Shaping a minibinder against an archaeal sulfur carrier protein

Our target was the sulfur carrier subunit of molybdopterin synthase from Archaea, a small protein involved in making the molybdenum cofactor.

Here is its sequence: MGEEGATNAVKFTVLLFGPLAEKFGTKTLEFPLQVGSTIQDLAERMQIAEMLDNGMKVALNGEFCSPDVEIPDASEIAFLPPVSGG

And here is the starting design, a two-helix minibinder of 67 residues: SPKEELRKQLIFLAKVKINISEDLIIILESEMKNMSKDERKKAKAEIKSNKKAIKLLKKILKVLENQ

The site on the target combined loops and helices. It took in Ala6 to Ala9, the helical pair Lys23 and Phe24, a loop from Glu30 to Gln34, and a mostly helical stretch from Glu44 to Ile48. Every structure and outcome you will meet here was computed, and none was measured at the bench. The starting design, our first running best, could not be placed on the target with confidence.

Round one made the mutations D23S and L24G in the binder's first helix, and ranked lower. Neither design had a reliable pose, so contacts could not explain this, though glycine tends to destabilize helices.

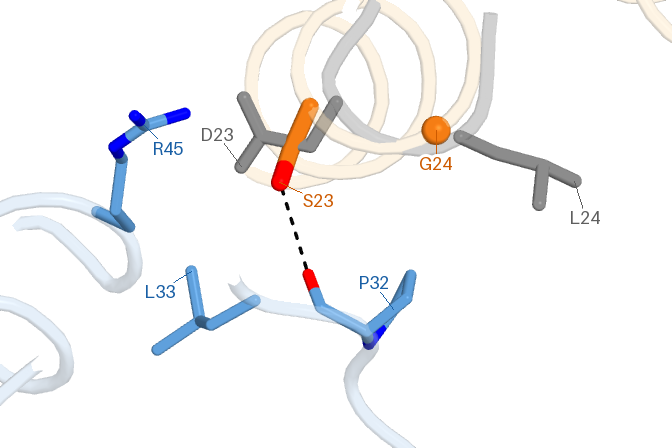
D23S and L24G near target Pro32, Leu33 and Arg45, with old side chains in gray, new ones in orange and target residues in blue. Dashes in these pictures mark polar contacts in a single prediction; a bond that most other predictions lack is treated as absent in the text.

Round two tried Q9Y, earlier in the same helix, and scored below the start. An aromatic ring replaced a flexible amide, but the placement stayed uncertain and offered no explanation.

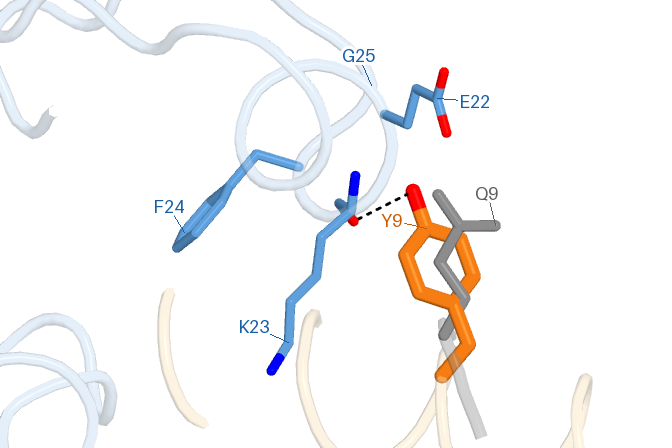
Q9Y near target Lys23 and Phe24.

In round three, I20A with L24K was predicted to be deleterious. One hydrophobic side chain of the first helix shrank and another became charged. The pose was still unsettled, and the two effects could not be separated.

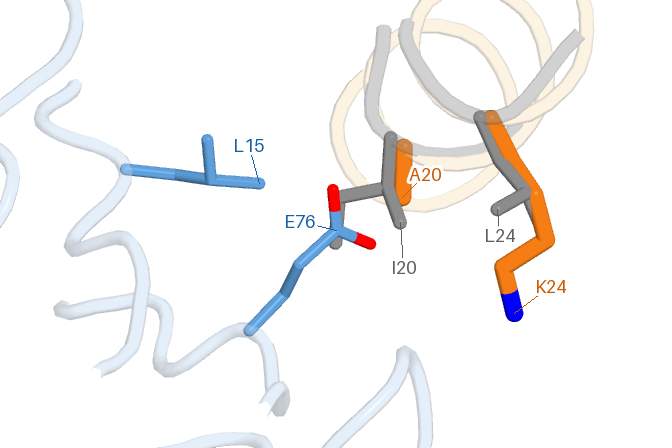
I20A and L24K with target Leu15 and Glu76, the old binder laid onto the new pose.

Round four paired I20A with I26V and also ranked lower. Both mutations trimmed isoleucines in the first helix, again with no trustworthy contacts to interpret.

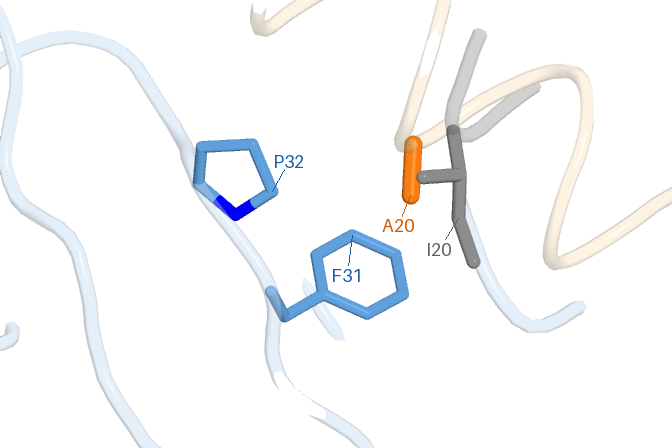
I20A near target Phe31 and Pro32.

Round five moved to the second helix with S49A, which was predicted to be neutral. Removing the hydroxyl left the pose in doubt, and the start remained the running best.

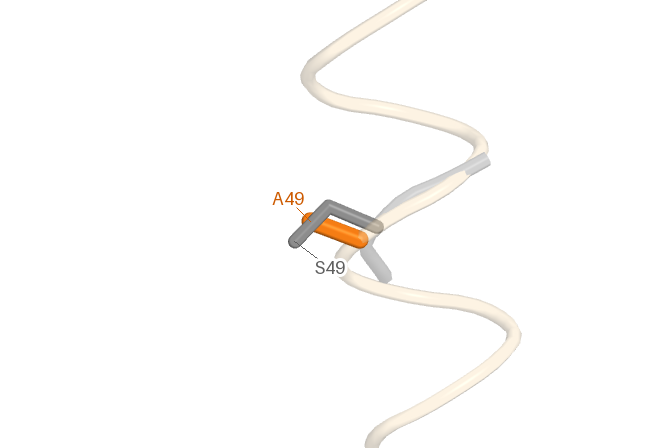
S49A, with no target residue close enough to draw.

Round six combined Q9N and S21H in the first helix, and scored above the start. Now there was an interface to read. Binder Asn9, one methylene shorter than glutamine, lay against target Lys23 and hydrogen bonded to its backbone, while binder His21 made no consistent contact. The shorter amide may have helped position the helix, but neither mutation was tested alone. Both were carried forward.

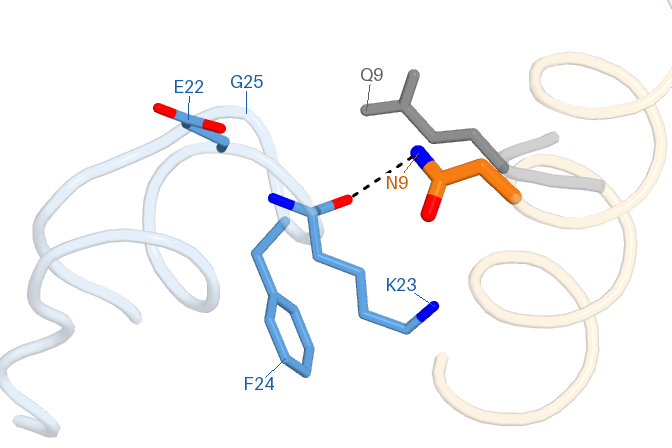
Q9N near target Lys23 and Phe24.

Round seven tested I20A by itself, and it ranked far lower than the new running best. Binder Ile20 had rested on target Phe31 and Pro32, and with alanine the defined pose was lost. A methyl group was probably too small to cover those two nonpolar rings.

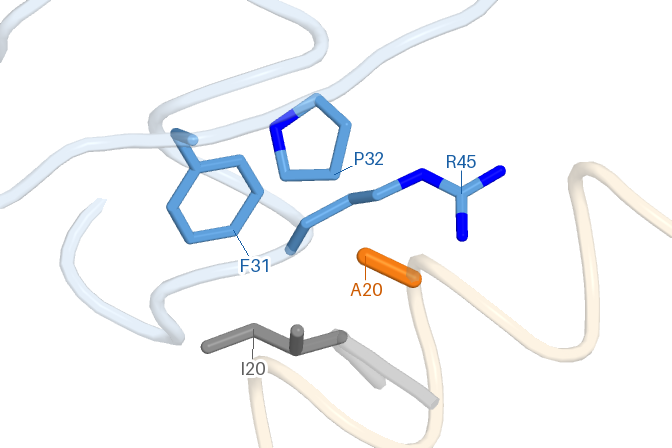
I20A with target Phe31, Pro32 and Arg45.

Round eight brought V16L, E22Y and I26L, which together scored far below the running best. Along the first helix, Val16 had nestled against target Phe24, Met46 and Gln47, Glu22 had formed a salt bridge with target Arg45, and Ile26 had grazed target Gln34. The variant had no dependable placement. Crowding at position 16 or the lost charge at 22 could each have contributed.

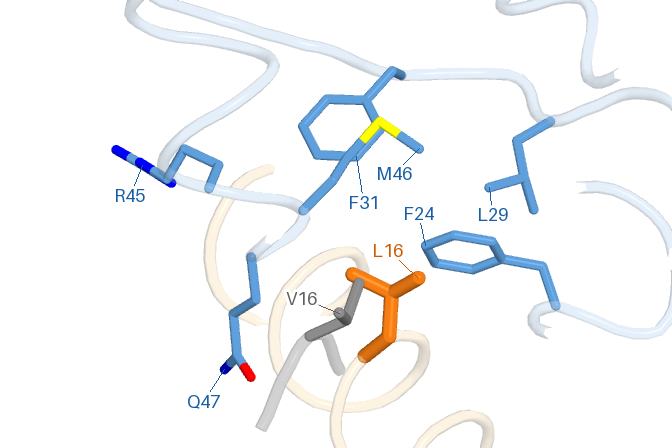
V16L among target Phe24, Phe31, Met46 and Gln47.

In round nine, E22D and N66A ranked about level with the running best and were not kept. The shorter Asp22 only brushed target Arg45, where glutamate had made a salt bridge, and position 66 in the second helix had no lasting contact either way. That salt bridge therefore seemed dispensable, at least while an acidic residue remained.

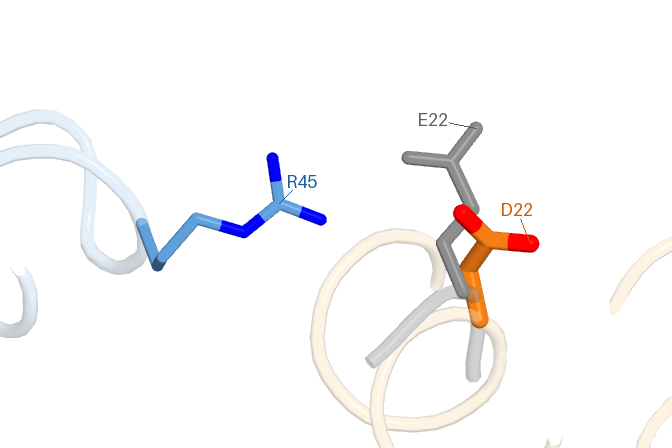
E22D beside target Arg45.

Round ten made L24K alone, and it ranked far higher, becoming the running best. Binder Leu24 had made no regular contact, whereas Lys24 leaned on target Pro32, and neighboring Asp23 on the binder began to touch that proline too. Lysine's methylenes can lie along a ring while its charged tip stays in water, which may have suited this spot. Recall that the same mutation ranked lower in round three, where it came with I20A and lacked Asn9 and His21. Its value apparently depended on its company.

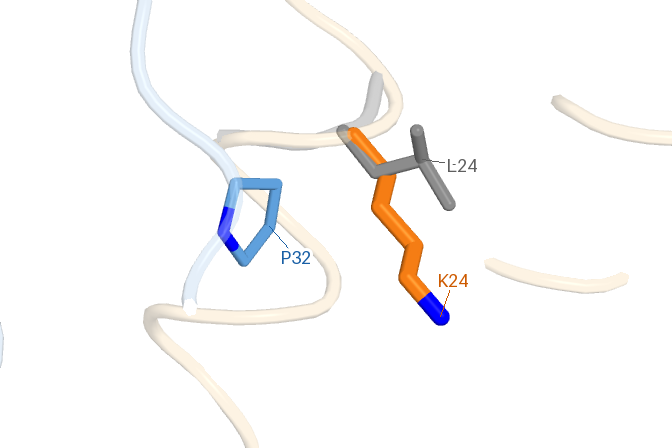
L24K beside target Pro32.

Round eleven introduced L10K, I20F and K58R, a set predicted to be beneficial. Binder Phe20 met target Phe31 and Pro32, as isoleucine had. Position 10 in the first helix and 58 in the second had no stable contact before or after, and binder Asn9 stopped packing against target Lys23 but kept its hydrogen bond. A broader ring covering the patch more fully would fit the alanine result, although I20F was never isolated. All three mutations joined the running best.

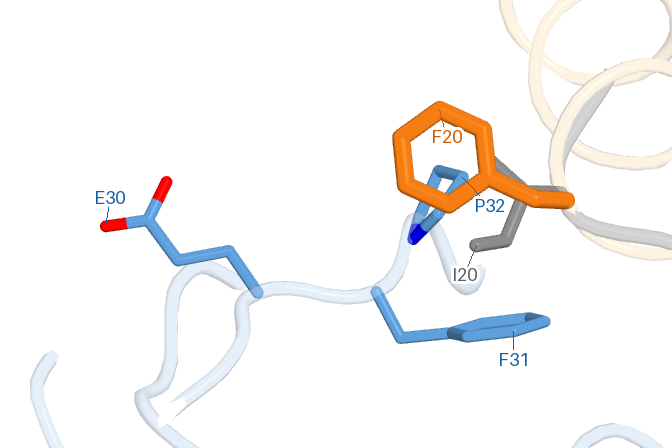
I20F with target Glu30, Phe31 and Pro32.

Round twelve, N19H with I27F, scored far below that design. In the first helix, Asn19 had pressed against target Arg45 and hydrogen bonded to its backbone, while Ile27 had fitted among target Ala9, Pro32 and Leu33. With rings at both positions the pose became unreliable, perhaps because one or both lacked room.

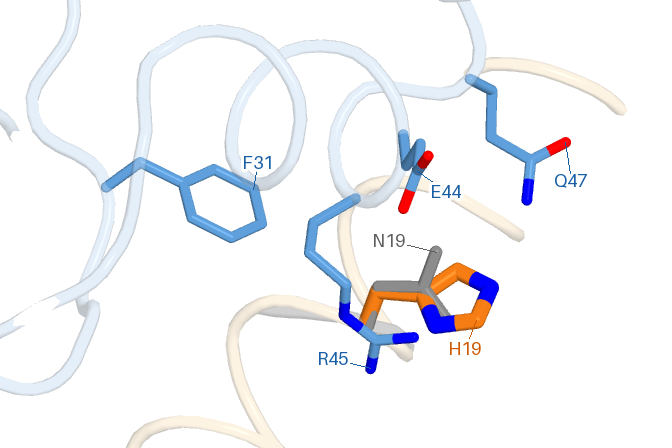
N19H near target Glu44, Arg45 and Gln47, with the variant laid onto the earlier design's pose.

Round thirteen put N19Y alongside I27F, and likewise ranked far lower. The same contacts were at stake, and again no clear pose emerged. Since both rounds removed the Asn19 amide and enlarged Ile27, either change could have been responsible.

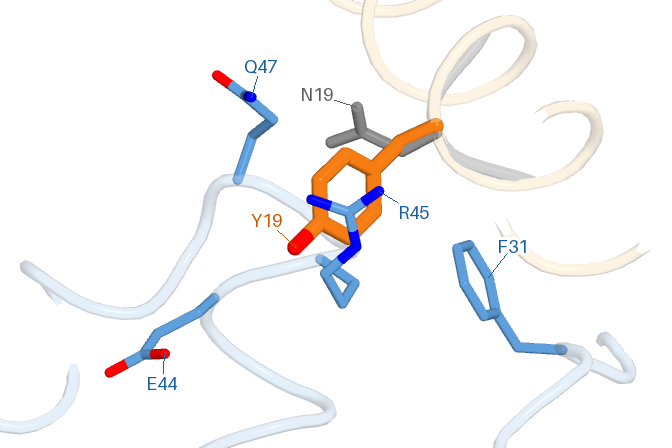
N19Y near target Glu44, Arg45 and Gln47, with the variant superimposed on the earlier design's pose.

In round fourteen, K24R was predicted to be strongly deleterious. The positive charge stayed, yet the pose that had held binder Lys24 against target Pro32 was no longer secure. Charge alone was evidently not enough, and lysine's slender chain may have fitted better than either branched leucine or arginine's broad guanidinium group.

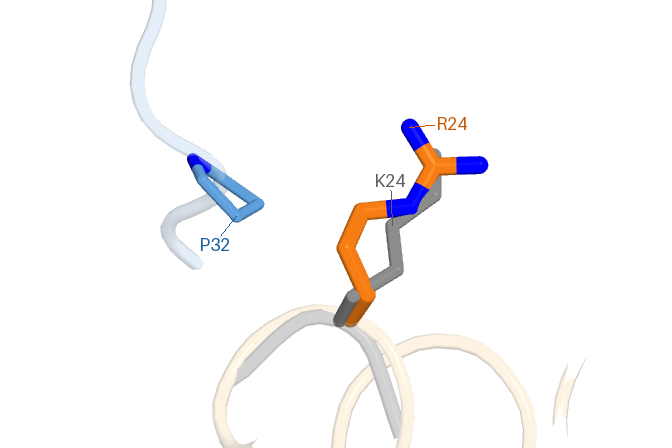
K24R beside target Pro32, with the variant laid onto the earlier design's pose.

Round fifteen reversed a charge with K42E, and scored about the same as the running best. Neither side chain at this second-helix position engaged the target steadily, which probably explained the indifference. Lysine stayed.

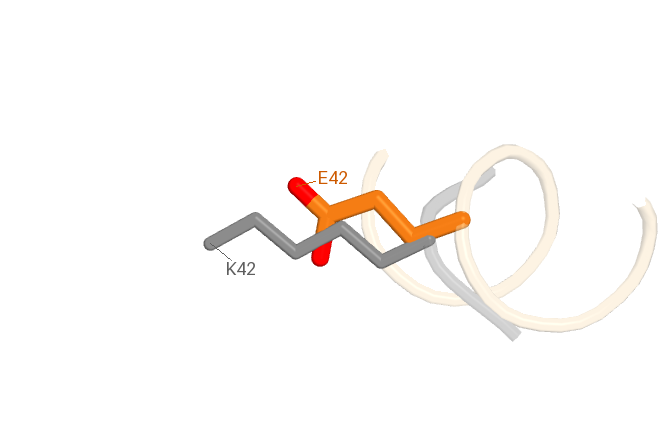
K42E, with no target residue near enough to show.

Round sixteen combined L13A, E31D and N34D, and ranked far lower. In the first helix, Leu13 had rested on target Phe24, and Glu31 had hydrogen bonded to target Thr7 and the backbone of Asn8 while lying against that asparagine. Asn34, in the binder's loop, had no regular partner. The variant could not be placed reliably, possibly because the shortened side chains at 13 and 31 fell out of reach.

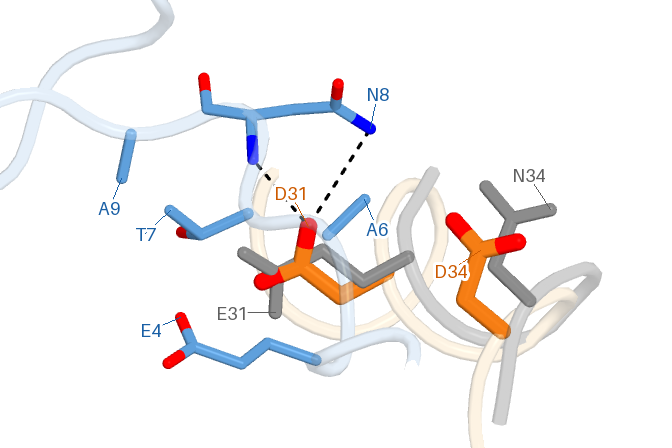
E31D and N34D near target Ala6, Thr7, Asn8 and Ala9.

Round seventeen made P2A and E31M, and scored far below the running best, with the pose again in doubt. Pro2, at the start of the binder's first helix, had made no persistent contact, so suspicion fell on position 31, though without a separate test. Methionine has similar reach to glutamate but lacks the carboxylate to bond with target Thr7 and Asn8.

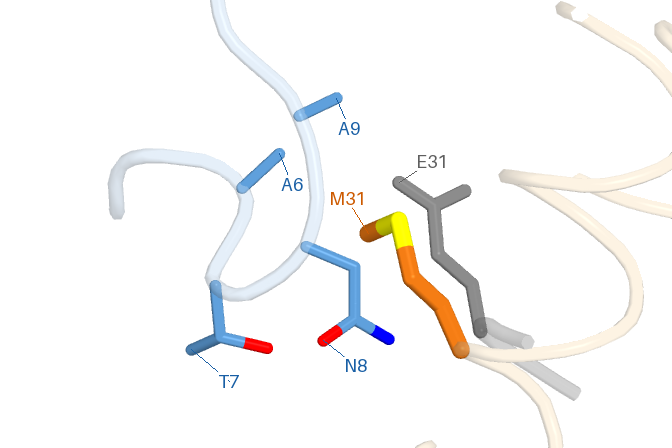
E31M near target Ala6, Thr7, Asn8 and Ala9.

The overall best was thus the design from round eleven, carrying Q9N, L10K, I20F, S21H, L24K and K58R. It ranked far higher than the start and had a confidently predicted interface.

Here is its sequence: SPKEELRKNKIFLAKVKINFHEDKIIILESEMKNMSKDERKKAKAEIKSNKKAIKLLRKILKVLENQ

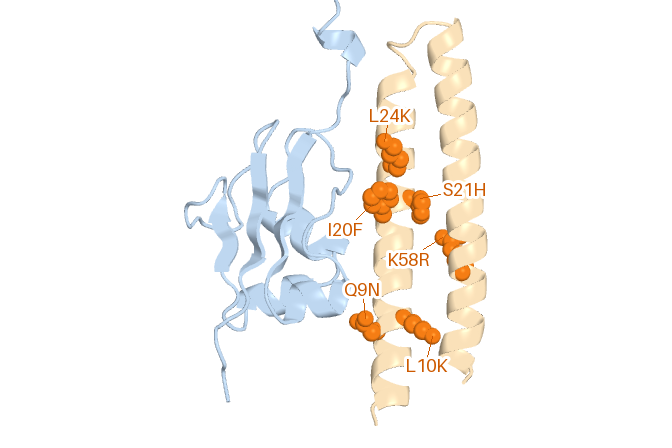
The whole final complex, with the target in pale blue, the binder in pale orange and side chains that differ from the start as orange spheres.

So what did this target want from a binder? The predictions favored one long helix carrying the interface, with a nonpolar stripe along it. Binder Phe12, Leu13 and Val16 gathered around target Phe24, with Lys15 alongside on target Gln47. Position 20 called for a large hydrophobic side chain over target Phe31 and Pro32, phenylalanine in the best design. Lysine was preferred at 24, against target Pro32, and binder Ile27 continued the stripe onto target Ala9 and Leu33.

Around that stripe, the predictions favored polar anchors: binder Asn9 and Asn19 bonding to the target backbone at Lys23 and Arg45, acidic side chains at 22 and 23 facing target Arg45, binder Ser30 bonding to target Asn8, and binder Glu31 to target Thr7 and Asn8. They argued most directly against alanine at 20 and arginine at 24. With less certainty about the individual culprits, they also disfavored combinations that enlarged 16, 19, 22 or 27, shrank 13, or replaced Glu31.